# A minibinder on the helical face of rubrerythrin

The binder covers a helical surface of rubrerythrin where leucines and threonines lie among charged side chains. It is a 67-residue minibinder that approaches mainly with its second, third and fourth helices.

Target sequence: MSTLINLCKAFAGESQARNRYLIYSKAAAKEGLDVIAKLFVETADQEGTHARLLFEMIQSLKKEGQETPKIEAEVPIDFGDTATNLMAAIAGETYEHTIMYPEFAKVAKEEGHTLIATKLNLITRAEENHHARYQKILDELKANNLYKKDSKVFWVCRECGFIFEGTQAPKNCPLCGMPGDYFRIKVDI

Starting binder: DREWTFEDVERAARTRSRDEIEEFVDWAEDRGDYLLLFEALSRLDGEDLEYFVAVVDEFFAERRARQ

Computed backbone of the complex, before any changes:
Amino acid sequence: MSTLINLCKAFAGESQARNRYLIYSKAAAKEGLDVIAKLFVETADQEGTHARLLFEMIQSLKKEGQETPKIEAEVPIDFGDTATNLMAAIAGETYEHTIMYPEFAKVAKEEGHTLIATKLNLITRAEENHHARYQKILDELKANNLYKKDSKVFWVCRECGFIFEGTQAPKNCPLCGMPGDYFRIKVDI
Amino acid sequence: DREWTFEDVERAARTRSRDEIEEFVDWAEDRGDYLLLFEALSRLDGEDLEYFVAVVDEFFAERRARQ
């Protein structure tokens, strides 16, 4: 099996995932789930980095006059509310770090591409972290814990900027009246 | 809370400091952010790269054995 073809498959997969996560982010934001929207954007940026690294690895293997590779690829098309989108993201990440990348790294090593195999194993570790982060936040969403914390934090109303300190967002903004899902945790920068 | 730079990683590889490289990889692992690690793989070369790769591979092999 050709490592070049496997890298092309991974490149296409990472590129698709980046775009899906940006789409999921917009859906999460519309649902008032800014914590999850932010996670999708951050993860999408990391998928873009993975795609770039894969494309660089492709350059290191392609030969002069290399014909354009052709690959067969599945295109995940599920889309719905944020819980649905998180489950779709988790399924993709699970496939990537338990099946696809480990197999591609094994093939690269067998073909004598040791540095590529190391890079693919590192991408595998990154995808394990993506899976863990998505799973954790899905669990918090299902348990209604996104807007409740174990200790006091600062919340900011997205509509008017009112700042509230507490273990959970207020049910309504005391200043502008918007529902509590208009609140997000204040990020210090 | 150490902030790592590429220069820190390059020095660790150049001086063959296994402990510093493992500390760096552990730092990247804890954050779930591998950007600098991938940058190091792209920018290191020669024997420094070979040493760095060997340490990283051994680090993850040891972590896999403990799971």

All structures and effects on binding here are computed, not measured. Each step makes substitutions in the template, the best binder so far, and only an improvement replaces it.

## Contacts from three helices

Step 1 puts glutamine in place of Glu29, arginine in place of Asp57 and glutamine in place of Phe60. What this does is reduce predicted binding, and the variant cannot be placed reliably. In the template, Glu29 forms a salt bridge with target Arg125, Asp57 hydrogen-bonds to target Thr118, and Phe60 covers target Leu122 and Arg125. Any of these could be the loss that matters.

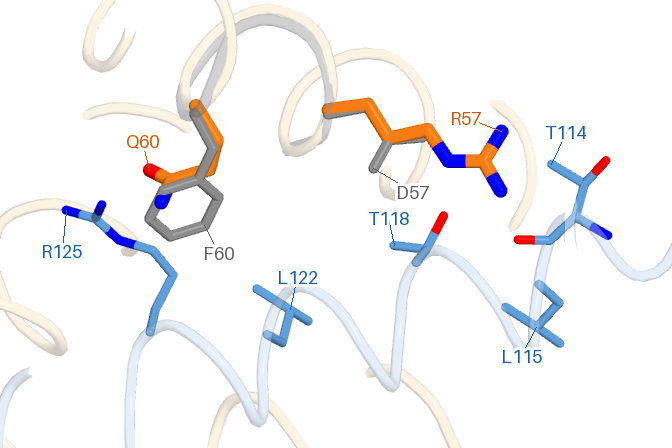
Glutamine at 60 and arginine at 57, overlaid on the earlier pose near target Thr118, Leu122 and Arg125, with old side chains gray, new ones orange and target residues blue. In every panel, a dashed line is a polar contact in that particular model; the text counts only contacts that most of the models share.

Step 2 sets histidine in place of Phe38 against the template, and its predicted binding is inferior, with no dependable pose. The phenylalanine on helix 3 rests against target Leu53, Leu122 and Ile123. In this template, a smaller, more polar ring seems a poor substitute.

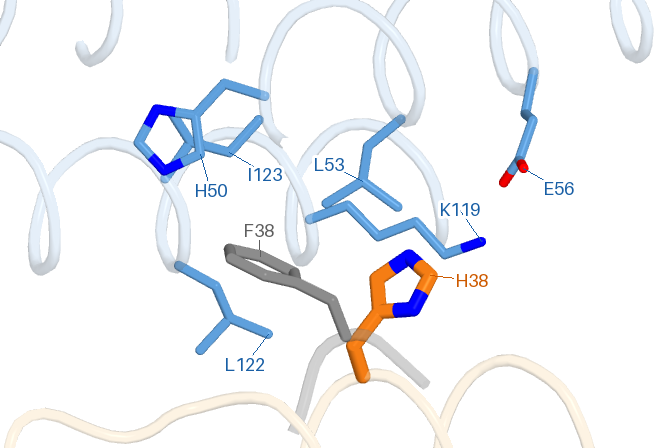
Histidine in place of Phe38, near target Leu53, Leu122 and Ile123.

Carrying aspartate in place of Ser42, the step 3 design is predicted to bind more strongly and becomes the template. The serine has no lasting partner, whereas aspartate forms a salt bridge with target Lys119. That pairing apparently outweighs repulsion from nearby target Glu56.

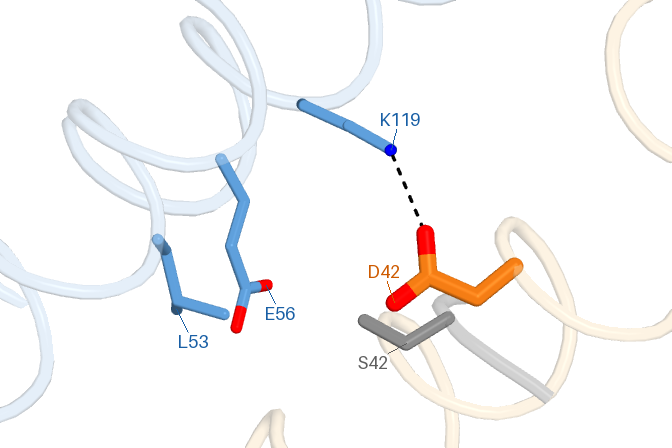
Aspartate in place of Ser42, near target Glu56 and Lys119.

## The patch around target Leu122

Where step 4 puts isoleucine in place of both Leu37 and Phe38, and leucine in place of Phe60, predicted affinity climbs, and all three are kept. Each still touches target Leu122, though position 38 gives up target Ile123 and position 60 gives up target Arg125. Binder Tyr34 now reaches target Leu122, binder Leu35 meets target Thr49, and binder Arg64 pairs with target Glu128. Smaller side chains may let the helices settle differently, but no one substitution can take the credit.

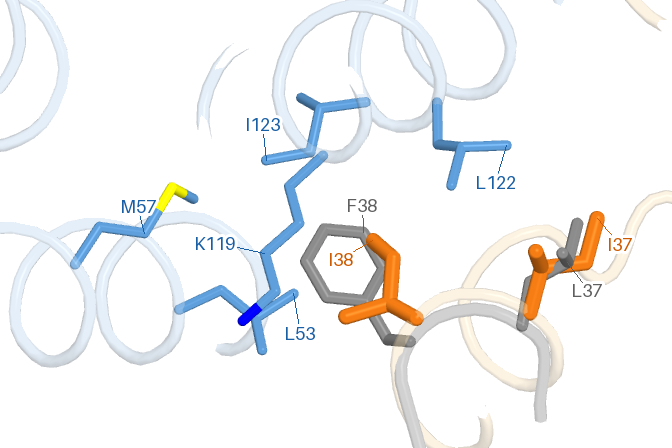
Isoleucines at 37 and 38, near target Leu53, Lys119 and Leu122.

Step 5 has aspartate in place of Tyr34, tryptophan in place of Asp42 and lysine in place of Arg64. Predicted binding goes down sharply, and the pose is uncertain. The variant lacks both the ring lying over target Leu122 and Arg125 and the acid paired with target Lys119, and it alters the partner of target Glu128.

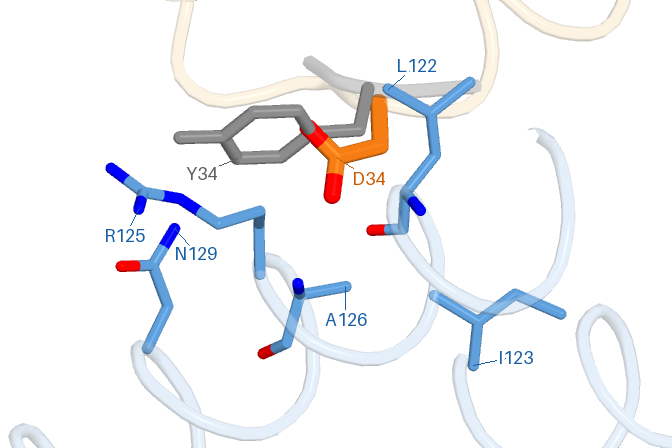
Aspartate in place of Tyr34, overlaid on the earlier pose near target Leu122 and Arg125.

In step 6, what leucine in place of Glu29, serine in place of Leu35 and valine in place of Leu60 do is weaken modelled binding. The salt bridge to target Arg125 and the contact with target Thr49 disappear. Valine touches Arg125 instead of target Leu122, which binder Ile38 also leaves, so both charge pairing and nonpolar cover are thinner.

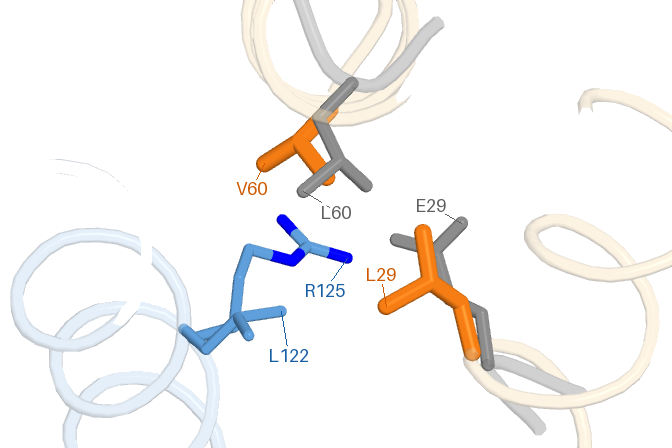
Valine at 60 and leucine at 29, near target Leu122 and Arg125.

Step 7 compares phenylalanine in place of Ile37 with the template, and its predicted binding is far inferior. Isoleucine sits against target Leu122, while the ring leaves no credible pose. The likely reason is that this spot has room only for a compact side chain.

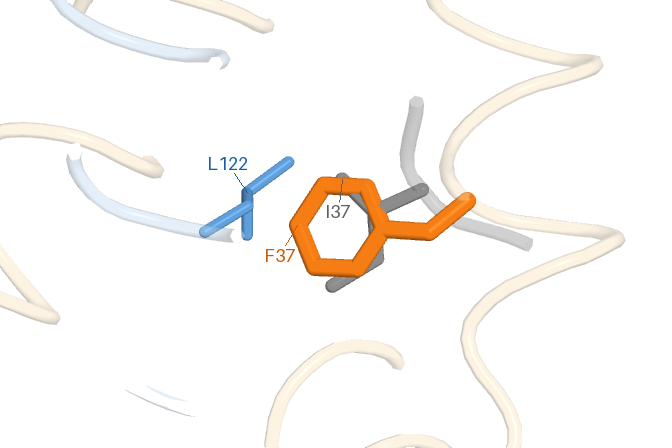
Phenylalanine in place of Ile37, beside target Leu122.

With aspartate in place of Glu29, glutamate in place of Ile38 and arginine in place of Asp57, the step 8 design is expected to be a much weaker binder. Its placement is unresolved. Plausible costs are a charge where isoleucine meets target Leu53 and Leu122, and the removal of the aspartate that hydrogen-bonds to target Thr118.

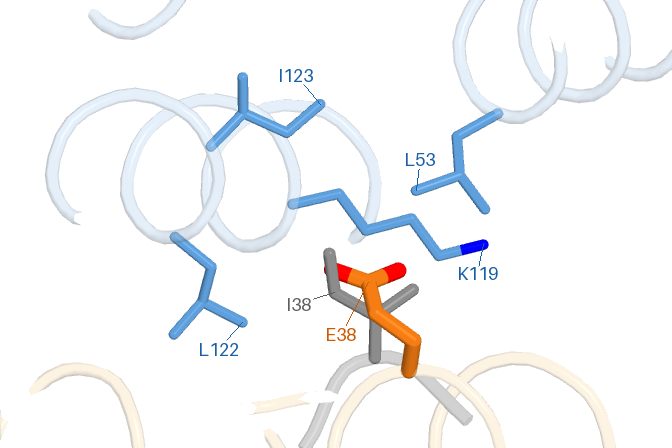
Glutamate in place of Ile38, overlaid on the earlier pose near target Leu53, Lys119 and Leu122.

Where step 9 puts leucine in place of Ile37, methionine in place of Ile38 and serine in place of Leu49, computed affinity slips. Positions 37 and 38 keep their partners, but serine lets go of target Leu115, and binder Leu35 leaves target Thr49. Lost nonpolar contact at the edges may be responsible.

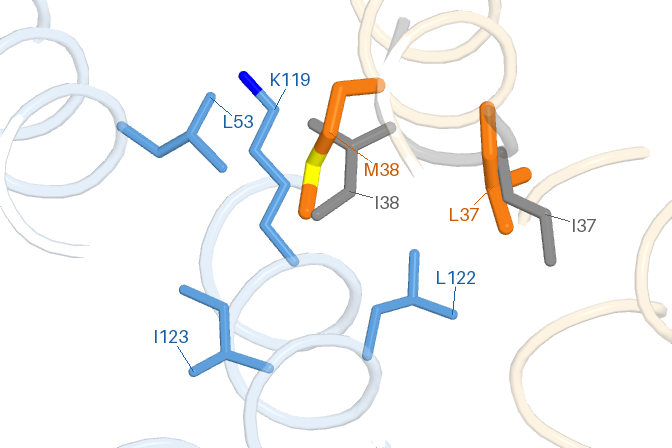
Methionine at 38 and leucine at 37, near target Leu53, Lys119 and Leu122.

Step 10 brings leucine in place of Tyr34, phenylalanine in place of Leu60 and lysine in place of Arg64, and predicted binding goes down. Position 34 loses target Leu122, and lysine fails to keep the salt bridge with target Glu128. Phenylalanine's added contact with target Arg125 does not appear to compensate.

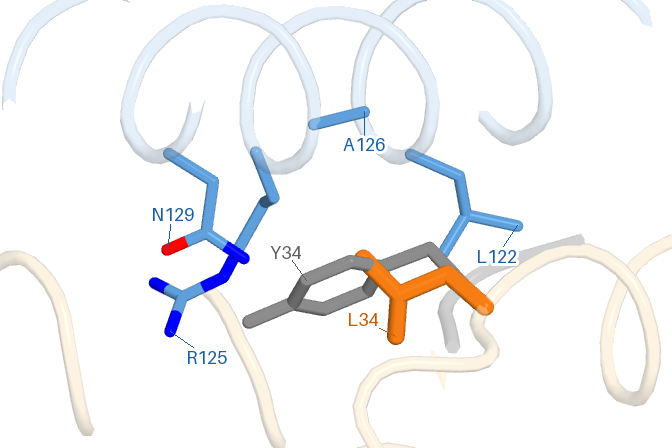
Leucine in place of Tyr34, near target Leu122 and Arg125.

## Partners of target Arg125 and Lys119

What aspartate in place of Glu29 does alone, in step 11, is boost predicted binding, making this the template. The salt bridge with target Arg125 persists on a side chain one carbon shorter. Binder Tyr34, Leu41 and Leu60 pick up target Ala126, Thr118 and Asn121 respectively, which suggests that the shorter link seats the binder more snugly.

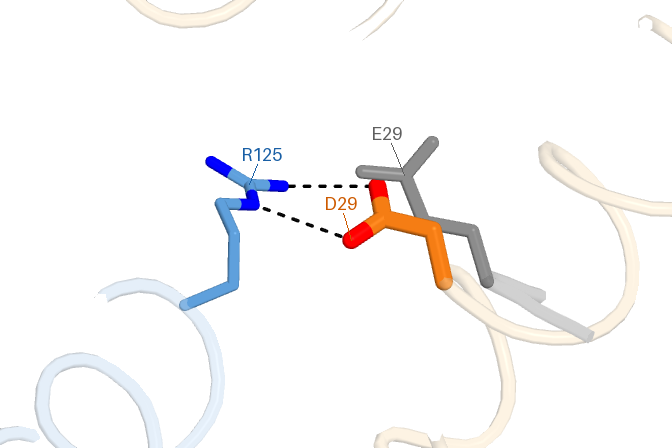
Aspartate in place of Glu29, beside target Arg125.

Step 12 sets alanine in place of Glu20, leucine in place of Val25 and histidine in place of Ile38 against the template. Its predicted binding is superior, and all three carry forward. In the outgoing template Ile38 touches only target Leu53, whereas histidine also reaches target Lys119 and Leu122. Positions 20 and 25 stay clear of the target but could affect the fold. Given step 2, histidine's value probably depends on its neighbours, and its share of this gain is unknown.

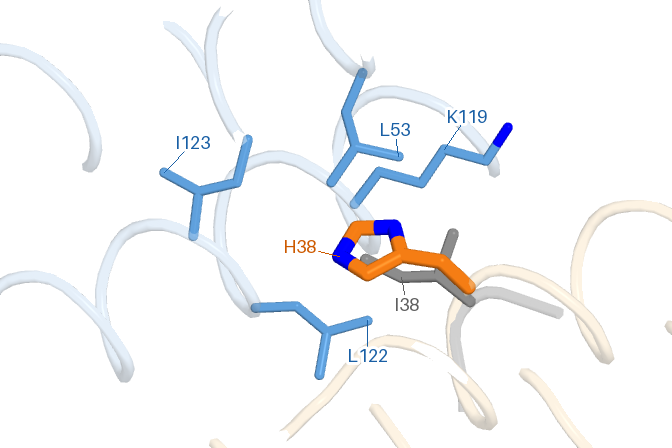
Histidine in place of Ile38, near target Leu53, Lys119 and Leu122.

Carrying asparagine in place of Asp42, the step 13 design is predicted to bind about as well as the template, which stays. A hydrogen bond to target Lys119 replaces the salt bridge, and the repulsion from target Glu56 goes. The two effects may cancel.

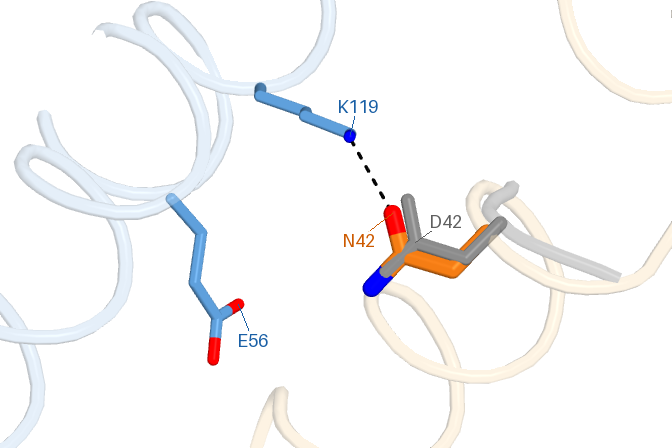
Asparagine in place of Asp42, near target Glu56 and Lys119.

Where step 14 puts glutamine in place of Arg16, glutamate in place of Asp29 and methionine in place of His38, predicted affinity falls steeply. Loop position 16 remains off the target, and the other two keep their partners, so the contacts do not explain the drop.

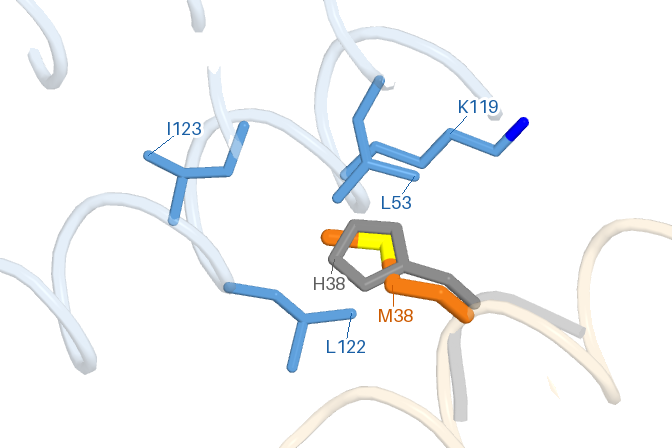
Methionine in place of His38, near target Leu53, Lys119 and Leu122.

## Helix 4 and the charged rim

Step 15 has leucine in place of Asp57, lysine in place of Leu60 and glutamine in place of Arg63. Modelled binding goes far down, with no trustworthy pose. Leucine cannot keep the hydrogen bond to target Thr118, and lysine brings a positive charge where Leu60 touches target Asn121, Leu122 and Arg125. Either could outweigh any relief from removing Arg63's charge beside Arg125.

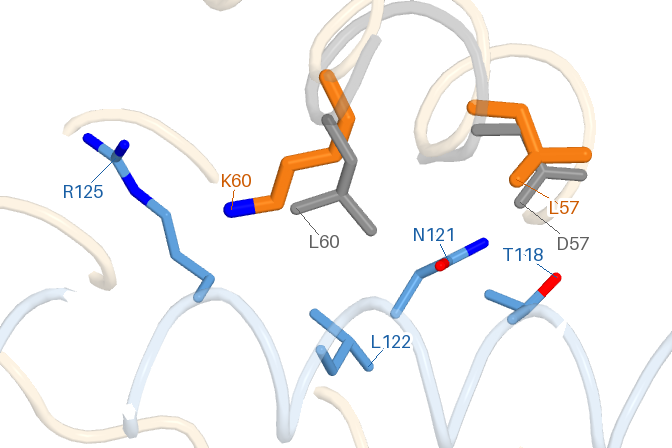
Lysine at 60 and leucine at 57, overlaid on the earlier pose near target Thr118, Leu122 and Arg125.

What lysine in place of Arg63 does in step 16 is leave predicted binding about as it was, so the template stands. Both side chains lie against target Arg125 and share its positive charge.

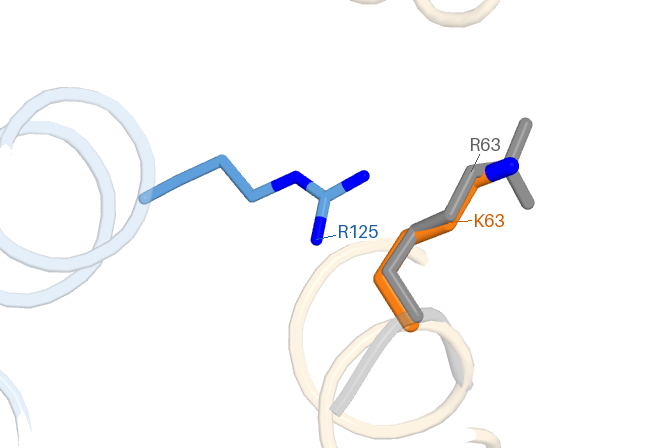
Lysine in place of Arg63, beside target Arg125.

Step 17 compares glutamate in place of Asp29 with the template, and its predicted binding is far inferior. The salt bridge with target Arg125 survives, and binder Val56 even gains target Leu122. Lost contacts are thus no explanation, but together with step 11 this points to the acid's length. This substitution alone could account for step 14.

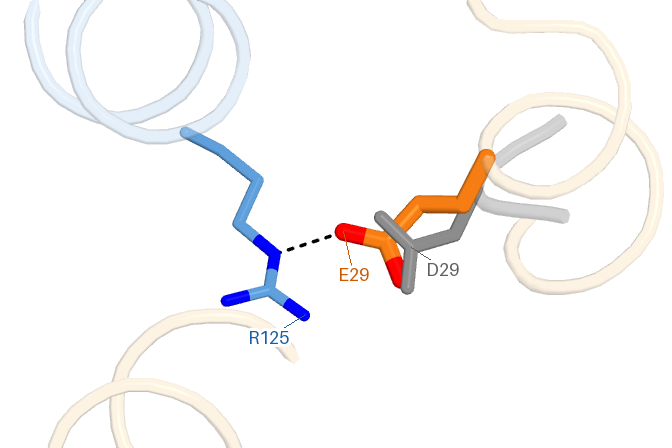
Glutamate in place of Asp29, beside target Arg125.

Carrying glutamate in place of Asp29, methionine in place of His38 and glutamate in place of Val53, the step 18 design is expected to bind much more weakly. Positions 29 and 38 keep their partners. Where valine only grazes target Thr114, Leu115 and Thr118, glutamate hydrogen-bonds to both threonines and the leucine's backbone. Those bonds do not rescue a variant that also carries the longer acid at 29.

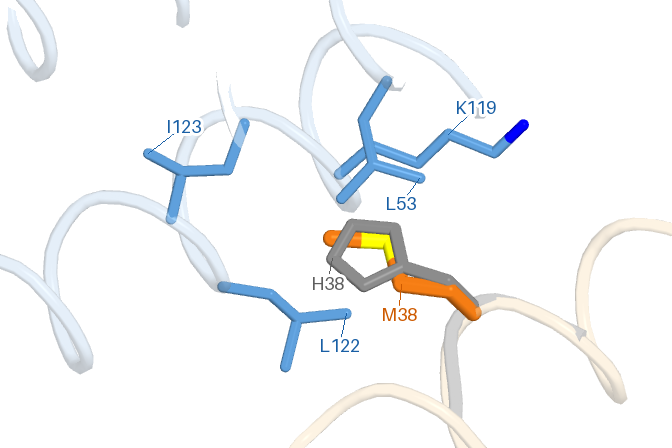
Methionine in place of His38, near target Leu53, Lys119 and Leu122.

## The whole interface

The best design comes from step 12, with a confidently modelled interface and far better predicted binding than the start. It carries Ala20, Leu25, Asp29, Ile37, His38, Asp42 and Leu60.

Final binder: DREWTFEDVERAARTRSRDAIEEFLDWADDRGDYLLIHEALDRLDGEDLEYFVAVVDEFLAERRARQ

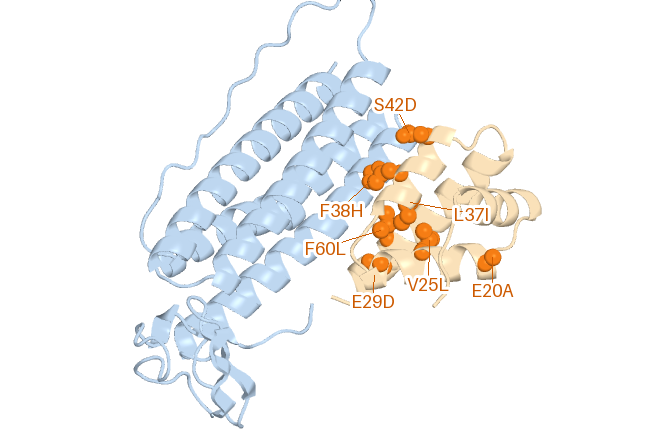
The final complex, with the target pale blue, the binder pale orange and side chains that differ from the start as orange spheres.

The predictions favor a compact, uncharged centre over target Leu122, supplied by binder Ile37, His38 and Leu60, with binder Leu41 covering target Leu115, Thr118 and Lys119. Histidine at 38 is favored only in its later setting. At the rim, they favor aspartate at 29 for target Arg125, and aspartate or asparagine at 42 for target Lys119.

Binder Tyr34 over target Arg125 and Ala126, Asp57 at target Thr118 and Arg64 at target Glu128 also look worth keeping, though each is only ever changed alongside others. Position 63 accepts arginine or lysine. The clearest things to avoid are phenylalanine at 37 and glutamate at 29. On less direct evidence, the predictions also disfavor charges at 38 or 60 and serine in place of the binder's leucines at 35 or 49.